# Fitting a minibinder to a phosphopantetheinyl transferase

The surface this binder covers is made of helices, strands and loops, with an aromatic patch beside a cluster of acidic side chains and a leucine on a nearby loop. It belongs to a phosphopantetheinyl transferase from Prosthecobacter, and the sequence may be one domain of the enzyme.

Target: MNPAPQVQTLQLDASMPDGMQCLLLTQDAPRPELRPHVHRTLLEMLAGHLGAPASELELLFTESGKPRCPQAEAAGLSFSFSYAPPHVCIVTGPASSIGVDIERVIAEEPAWNLLEHVFTEQELQQWLRLPAGEVRRRAFTTAWTVKEATLKARGTGLADSPQSVGVIFTADGLAAPADAGLGGWQGLNSIPGVVGTLIFNV

Starting 80-residue binder: MLRRIIDRLRPLNPDDLDDPQLDRIKRELGPGAYEAFDRYFAWAERERPRLSPEQRAEVIQVRRFTRRFAKLSIRVAARR

Every structure and effect here comes from prediction, and no binding has been measured. Each candidate makes three swaps in the best design so far, the parent sequence, so no swap is tested alone. Swapped residues are always the binder's, and the residues they touch are the target's.

## Helix 4 and the early loop

Q: Asp15 pairs with target Arg31, Ile60 rests on Thr156, Gly157 and Leu158, and Lys71 pairs with Asp101 and touches Trp144. Does the D15E, I60D, K71R candidate lose affinity?

A: Yes, predicted affinity falls sharply. Arg71 adds a salt bridge to Glu148, but Glu15 loses its own and Asp60 comes away. Binder Arg56 and Val59 also release target Leu158, suggesting that an acid suits this nonpolar contact poorly.

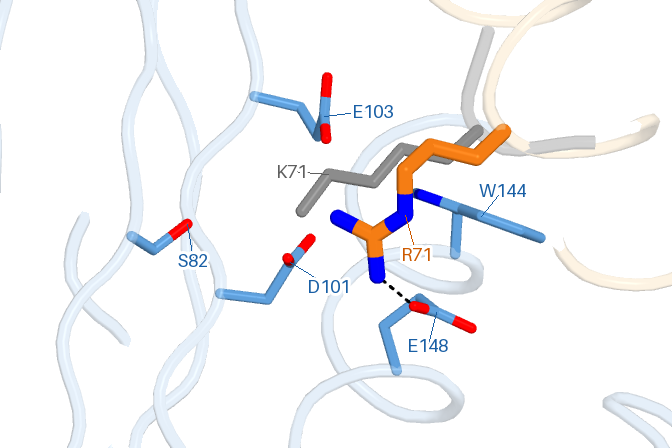
K71R near target Asp101, Trp144 and Glu148, with the old side chain gray, the new one orange and target residues blue. Dashes in these pictures mark polar contacts in a single prediction; the text follows the consensus of the predictions, so the two can differ.

Q: Pro14 grazes target Ser64, Asp15 pairs with Arg31, and Arg80 touches Ala107. After P14I, D15Q and R80L, how well does the binder bind?

A: Probably far less well, with no dependable placement predicted. Losing a charge pair and proline's stiffness may unsettle the loop.

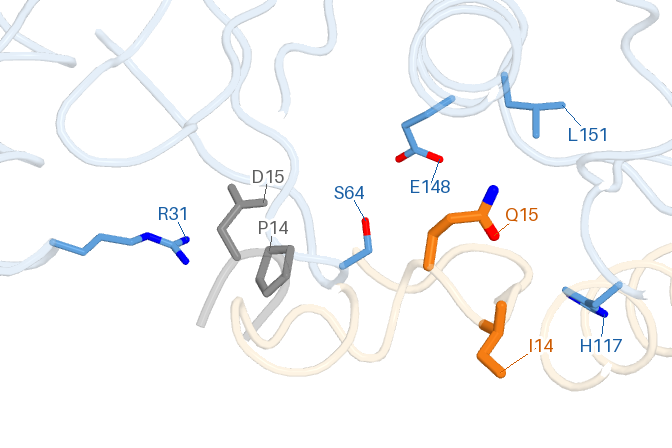
D15Q and P14I overlaid on the parent's pose, near target Arg31 and Ser64.

Q: Arg67 contacts target Glu148, Leu151 and Thr156, Ala70 sits on Trp144, and Ala78 on Arg104. Do R67K, A70M and A78V cost us any binding?

A: Yes, predicted binding is lost. Met70 adds His117, but the binder shifts and Lys67 and Val78 hold nothing steadily. Extra bulk at the two alanine sites may displace the helix.

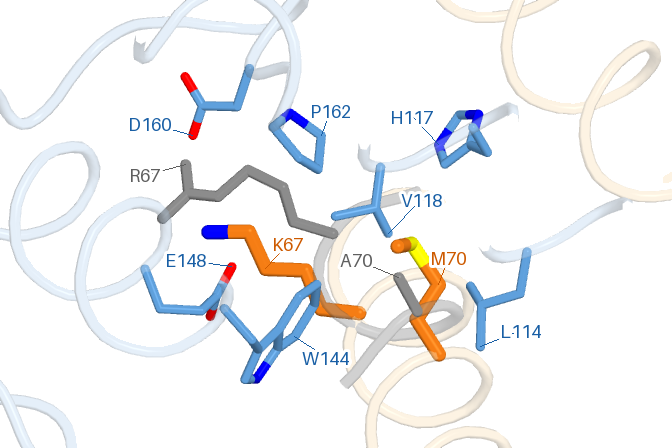
A70M and R67K near target His117, Trp144 and Glu148.

Q: Asn13 grazes target Arg31 and Arg35, Phe37 has no lasting partner, and Arg63 hydrogen-bonds to the backbone of Leu158 and Asp160. Is N13Q, F37A, R63Y an improvement?

A: No, it is a large predicted step backward. Tyr63 lies along target Leu158 to Ser161, while binder Arg75 loses its bridge to Glu103. Removing the Phe37 ring might also weaken the binder's fold.

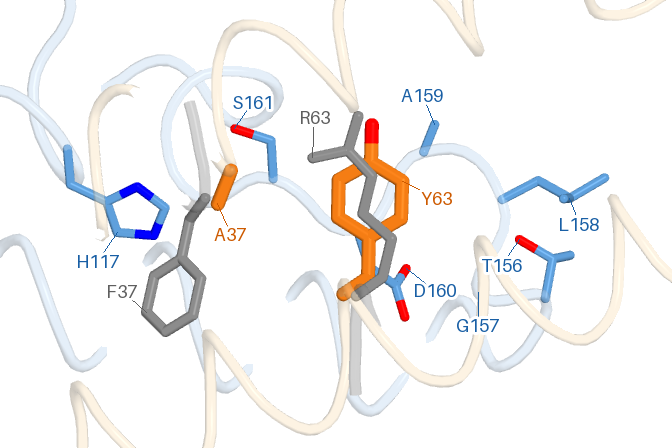
R63Y and F37A with target His117, Leu158 and Asp160.

## Helix 3 and its helix 4 neighbors

Q: Tyr34 lies on target Asn113, Leu114 and His117, Asp38 brushes His117, and Ala70 meets Trp144. Does Y34I, D38R, A70P lose affinity?

A: Yes, a heavy loss is predicted, and the binder has no clear position. Proline probably disrupts helix 4, and isoleucine lacks tyrosine's flat face.

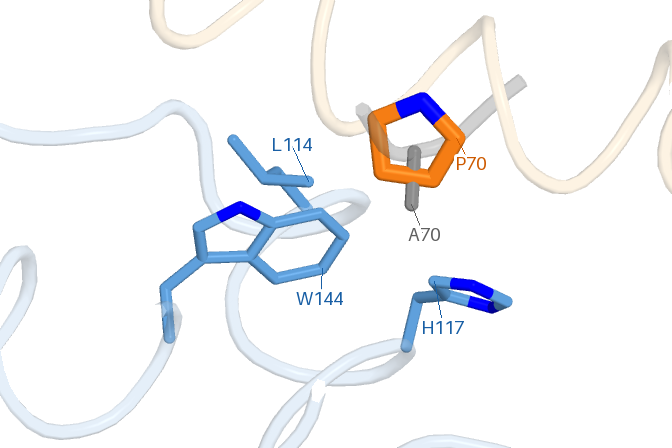
A70P beside target Leu114, His117 and Trp144.

Q: Tyr34 covers that same patch, Ile60 meets target Leu158, and Arg75 pairs with Glu103 near Arg31. After Y34H, I60H and R75Y, how well does the binder bind?

A: Probably much less well, as no reliable complex is predicted. Histidine may be too polar for either packing site, and Tyr75 cannot form a salt bridge.

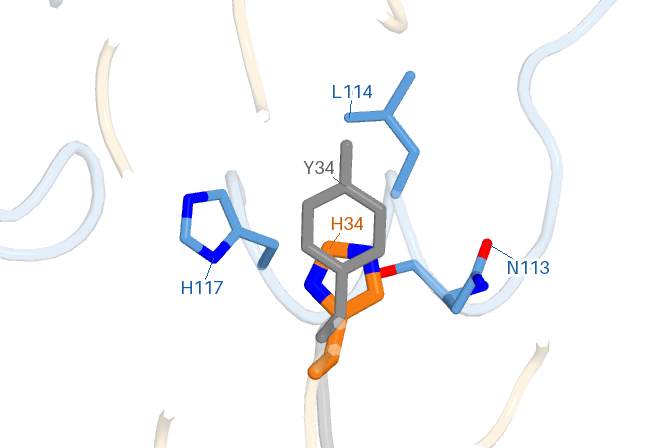
Y34H beside target Asn113, Leu114 and His117.

Q: Tyr34 rests against target Leu114, Asp38 skims His117, and Arg67 pairs with Glu148. Do Y34F, D38Q and R67H cost us anything?

A: No, predicted binding holds about level, and the parent sequence stays. Phe34 keeps all three of tyrosine's partners, so the hydroxyl seems dispensable. Gln38 brushes Asn113 and Glu116, and His67 touches Pro162 instead. The Glu148 bridge is evidently not essential here.

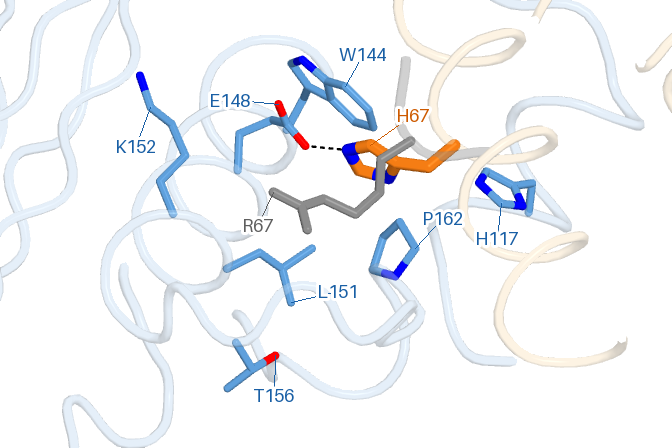
R67H near target Glu148, Thr156 and Pro162.

Q: Asp15 pairs with target Arg31, Asp38 grazes His117, and Ala70 sits on Trp144. Is D15N, D38S, A70P an improvement?

A: No, it is predicted to be far worse, without a settled placement. A mid-helix proline is again a suspect, along with the missing charge at 15.

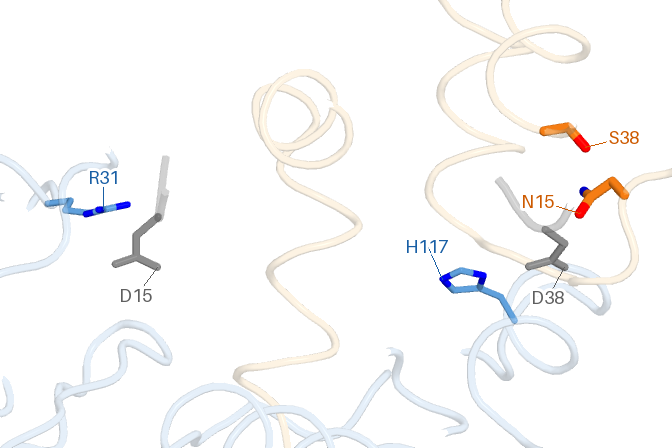
D15N and D38S overlaid on the parent's pose, near target Arg31 and His117.

Q: Arg64 touches target Thr156, Arg67 pairs with Glu148, and Ile74 nestles against Phe140 and Trp144. Does R64N, R67G, I74M lose affinity?

A: Yes, a great deal of predicted affinity goes. Met74 adds Ile106, but the binder shifts, Asn64 only skims the surface and Gly67 loses contact. Glycine may also loosen the helix.

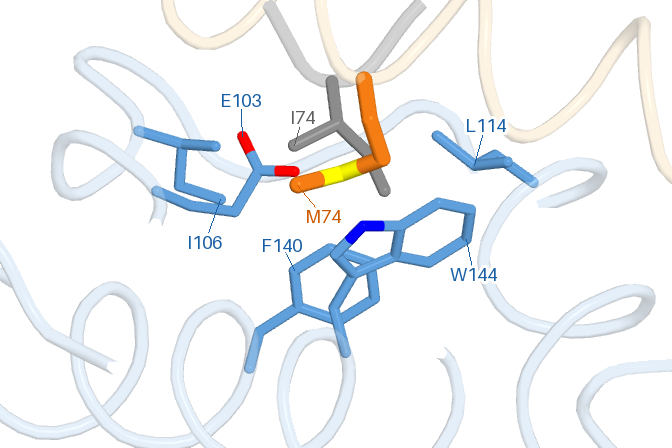
I74M among target Ile106, Phe140 and Trp144.

Q: Tyr34 covers target Asn113, Leu114 and His117, while Glu35 and Gln61 have no regular partners. After Y34F, E35R and Q61N, how well does the binder bind?

A: Probably better than before, and this candidate becomes the parent sequence. Phe34 preserves the ring contacts, Asn61 stays free, and binder Arg35 pairs with target Glu116. Reversing a charge beside that acid plausibly helps. Elsewhere, binder Arg48 reaches Leu158 and binder Arg68 nears the like-charged Arg31.

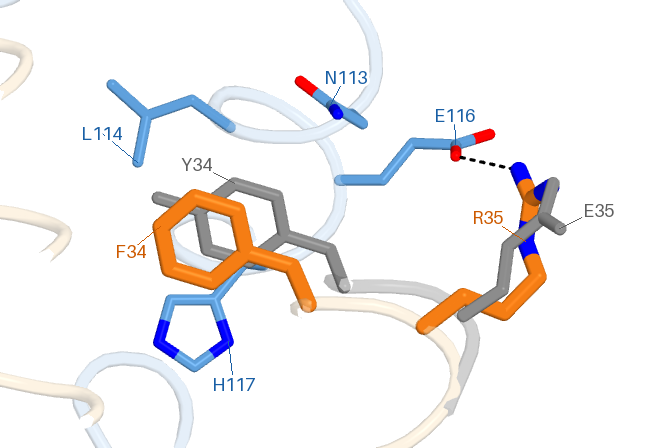
Y34F and E35R near target Leu114, Glu116 and His117.

## The aromatic patch and acidic cluster

Q: Asp15 now only brushes target Arg35, Ser64 and Gly65, Arg68 is near Arg31, and Ile74 meets Phe140 and Trp144. Do D15S, R68Q and I74H cost us anything?

A: Yes, much predicted binding is lost. Ser15 remains marginal, Gln68 leaves Arg31, and His74 adds Ile106. A polar ring may fit this hydrophobic patch poorly.

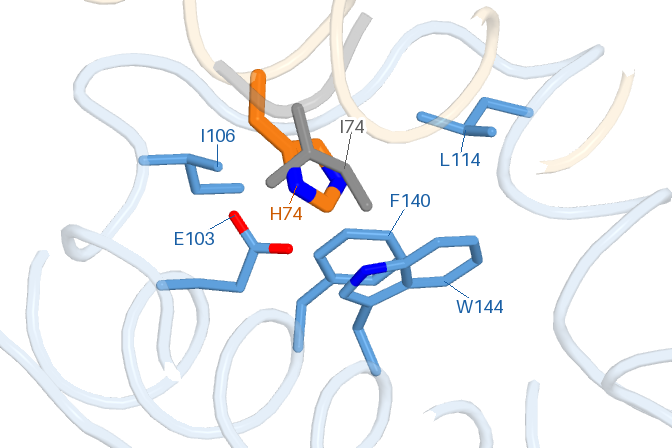
I74H among target Ile106, Phe140 and Trp144.

Q: Gln55 has no stable contact, Ala70 sits on target Trp144, and Lys71 bridges Asp101 and Glu103. Is Q55L, A70Q, K71R an improvement?

A: No, predicted binding falls far back. Gln70 hydrogen-bonds to His117 and Arg71 adds Glu148, but Arg71 also approaches positive Lys152, and binder Phe34 leaves Leu114. The larger side chains may crowd the interface.

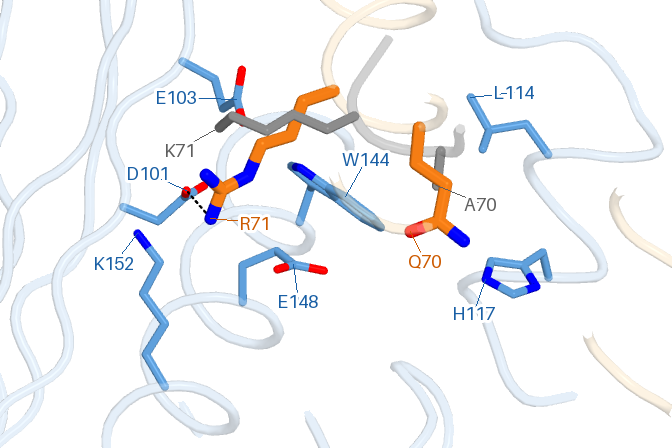
K71R and A70Q near target His117, Glu148 and Lys152.

Q: Arg56 and Val59 both lean on target Leu158, and Arg67 contacts Glu148 and Leu151. Does R56Q, V59L, R67H lose affinity?

A: Yes, the predicted loss is large. Gln56 and Leu59 release Leu158, as does binder Arg48. His67 makes only faint contact, and the bridge to target Glu116 disappears. Since R67H was tolerated earlier, uncovering Leu158 seems the likelier cause.

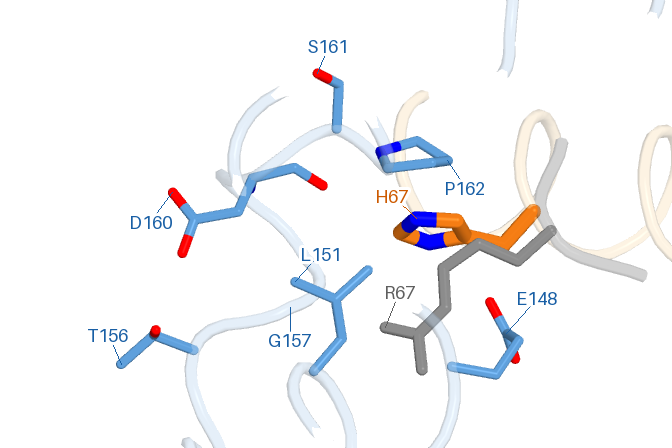
R67H near target Glu148, Leu151 and Pro162.

Q: Arg48 touches target Leu158, Ser73 grazes Leu114, and Ile74 meets Phe140 and Trp144. After R48W, S73T and I74F, how well does the binder bind?

A: Probably far less well. Trp48 keeps Leu158, Thr73 settles on Leu114, and Phe74 adds Glu103, Ile106 and Thr141. Yet binder Ala77 and Ala78 lose packing, so the added bulk may lift the helix end.

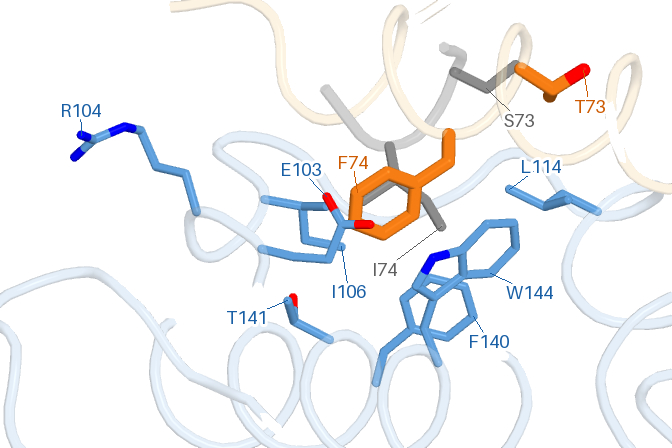
I74F and S73T near target Leu114, Phe140 and Trp144.

## The Leu158 loop and the length of helix 4

Q: Arg48 rests on target Leu158, Leu51 brushes it, and Ala78 meets Arg104. Do R48N, L51Y and A78V cost us anything?

A: Yes, the predicted cost is severe, with no trustworthy placement. Asn48 may be too short to reach, and branched Val78 too bulky.

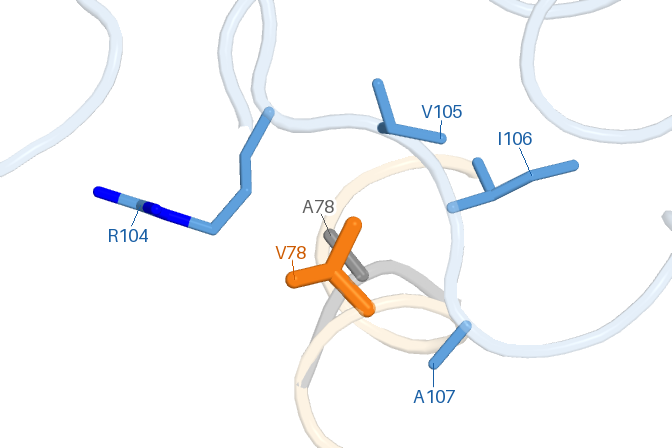
A78V beside target Arg104 and Ile106.

Q: Phe34 covers target Asn113, Leu114 and His117, Glu45 grazes Ala159, and Arg67 pairs with Glu148. Is F34L, E45S, R67F an improvement?

A: No, it is a long step backward in prediction, and the binder's position is uncertain. Leucine may not replace the ring at 34, and Phe67 offers the acid no polar partner.

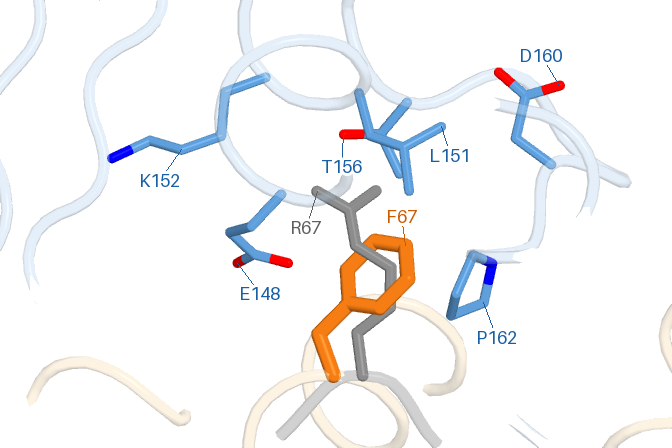
R67F near target Glu148 and Leu151.

Q: Pro20 has no lasting contact, Arg63 hydrogen-bonds to the backbone of target Leu158 and Asp160, and Arg68 is near Arg31. Does P20A, R63S, R68A lose affinity?

A: No, it gains predicted affinity and becomes the parent sequence. Ser63 only skims the loop, while Ala20 and Ala68 stay free. Binder Phe41 now reaches Ala159, and binder Lys71 engages Trp144 and Glu148. Less bulk and less repulsion may allow a closer fit.

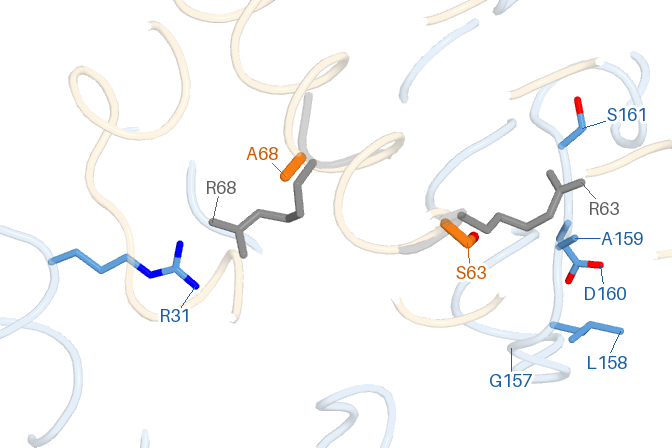
R63S and R68A near target Arg31, Leu158 and Asp160.

Q: Arg56 leans on target Leu158, Ala57 brushes Glu63, and Ala70 sits on Trp144. After R56H, A57P and A70Y, how well does the binder bind?

A: Probably much less well, and no convincing complex emerges. Proline may distort the helix, and tyrosine may overfill the space beside Trp144.

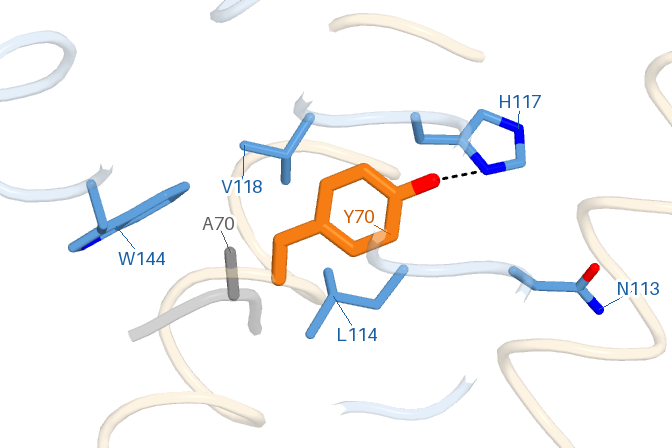
A70Y near target Leu114, His117 and Trp144.

## The whole interface

The best design carries P20A, Y34F, E35R, Q61N, R63S and R68A. It is predicted to bind far better than the start, with a confidently modelled interface.

Final binder: MLRRIIDRLRPLNPDDLDDAQLDRIKRELGPGAFRAFDRYFAWAERERPRLSPEQRAEVINVSRFTRAFAKLSIRVAARR

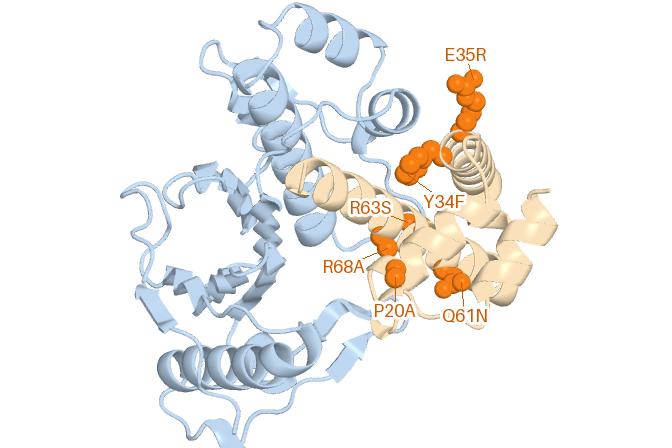
The final complex, with the target pale blue, the binder pale orange and side chains changed from the start as orange spheres.

Although grouped swaps leave individual effects uncertain, the predictions favor binder Ala70 and Ile74 against target Trp144 and Phe140, with small Ala77 and Ala78 beside Ile106 and Arg104. They favor phenylalanine or tyrosine at binder position 34, over target Leu114 and His117. Binder Arg48, Arg56, Val59 and Ile60 supply nonpolar surface around target Leu158.

Positive charge is favored where it meets target acids: binder Arg35 at Glu116, Lys71 among Asp101, Glu103 and Glu148, and, less critically, Arg67 at Glu148. Small side chains appear to suit binder positions 63 and 68. The predictions argue against proline or glycine within helix 4, added bulk at 70 or 78, arginine at 71, and polar replacements at 60 or 74, even where a replacement touches more of the target.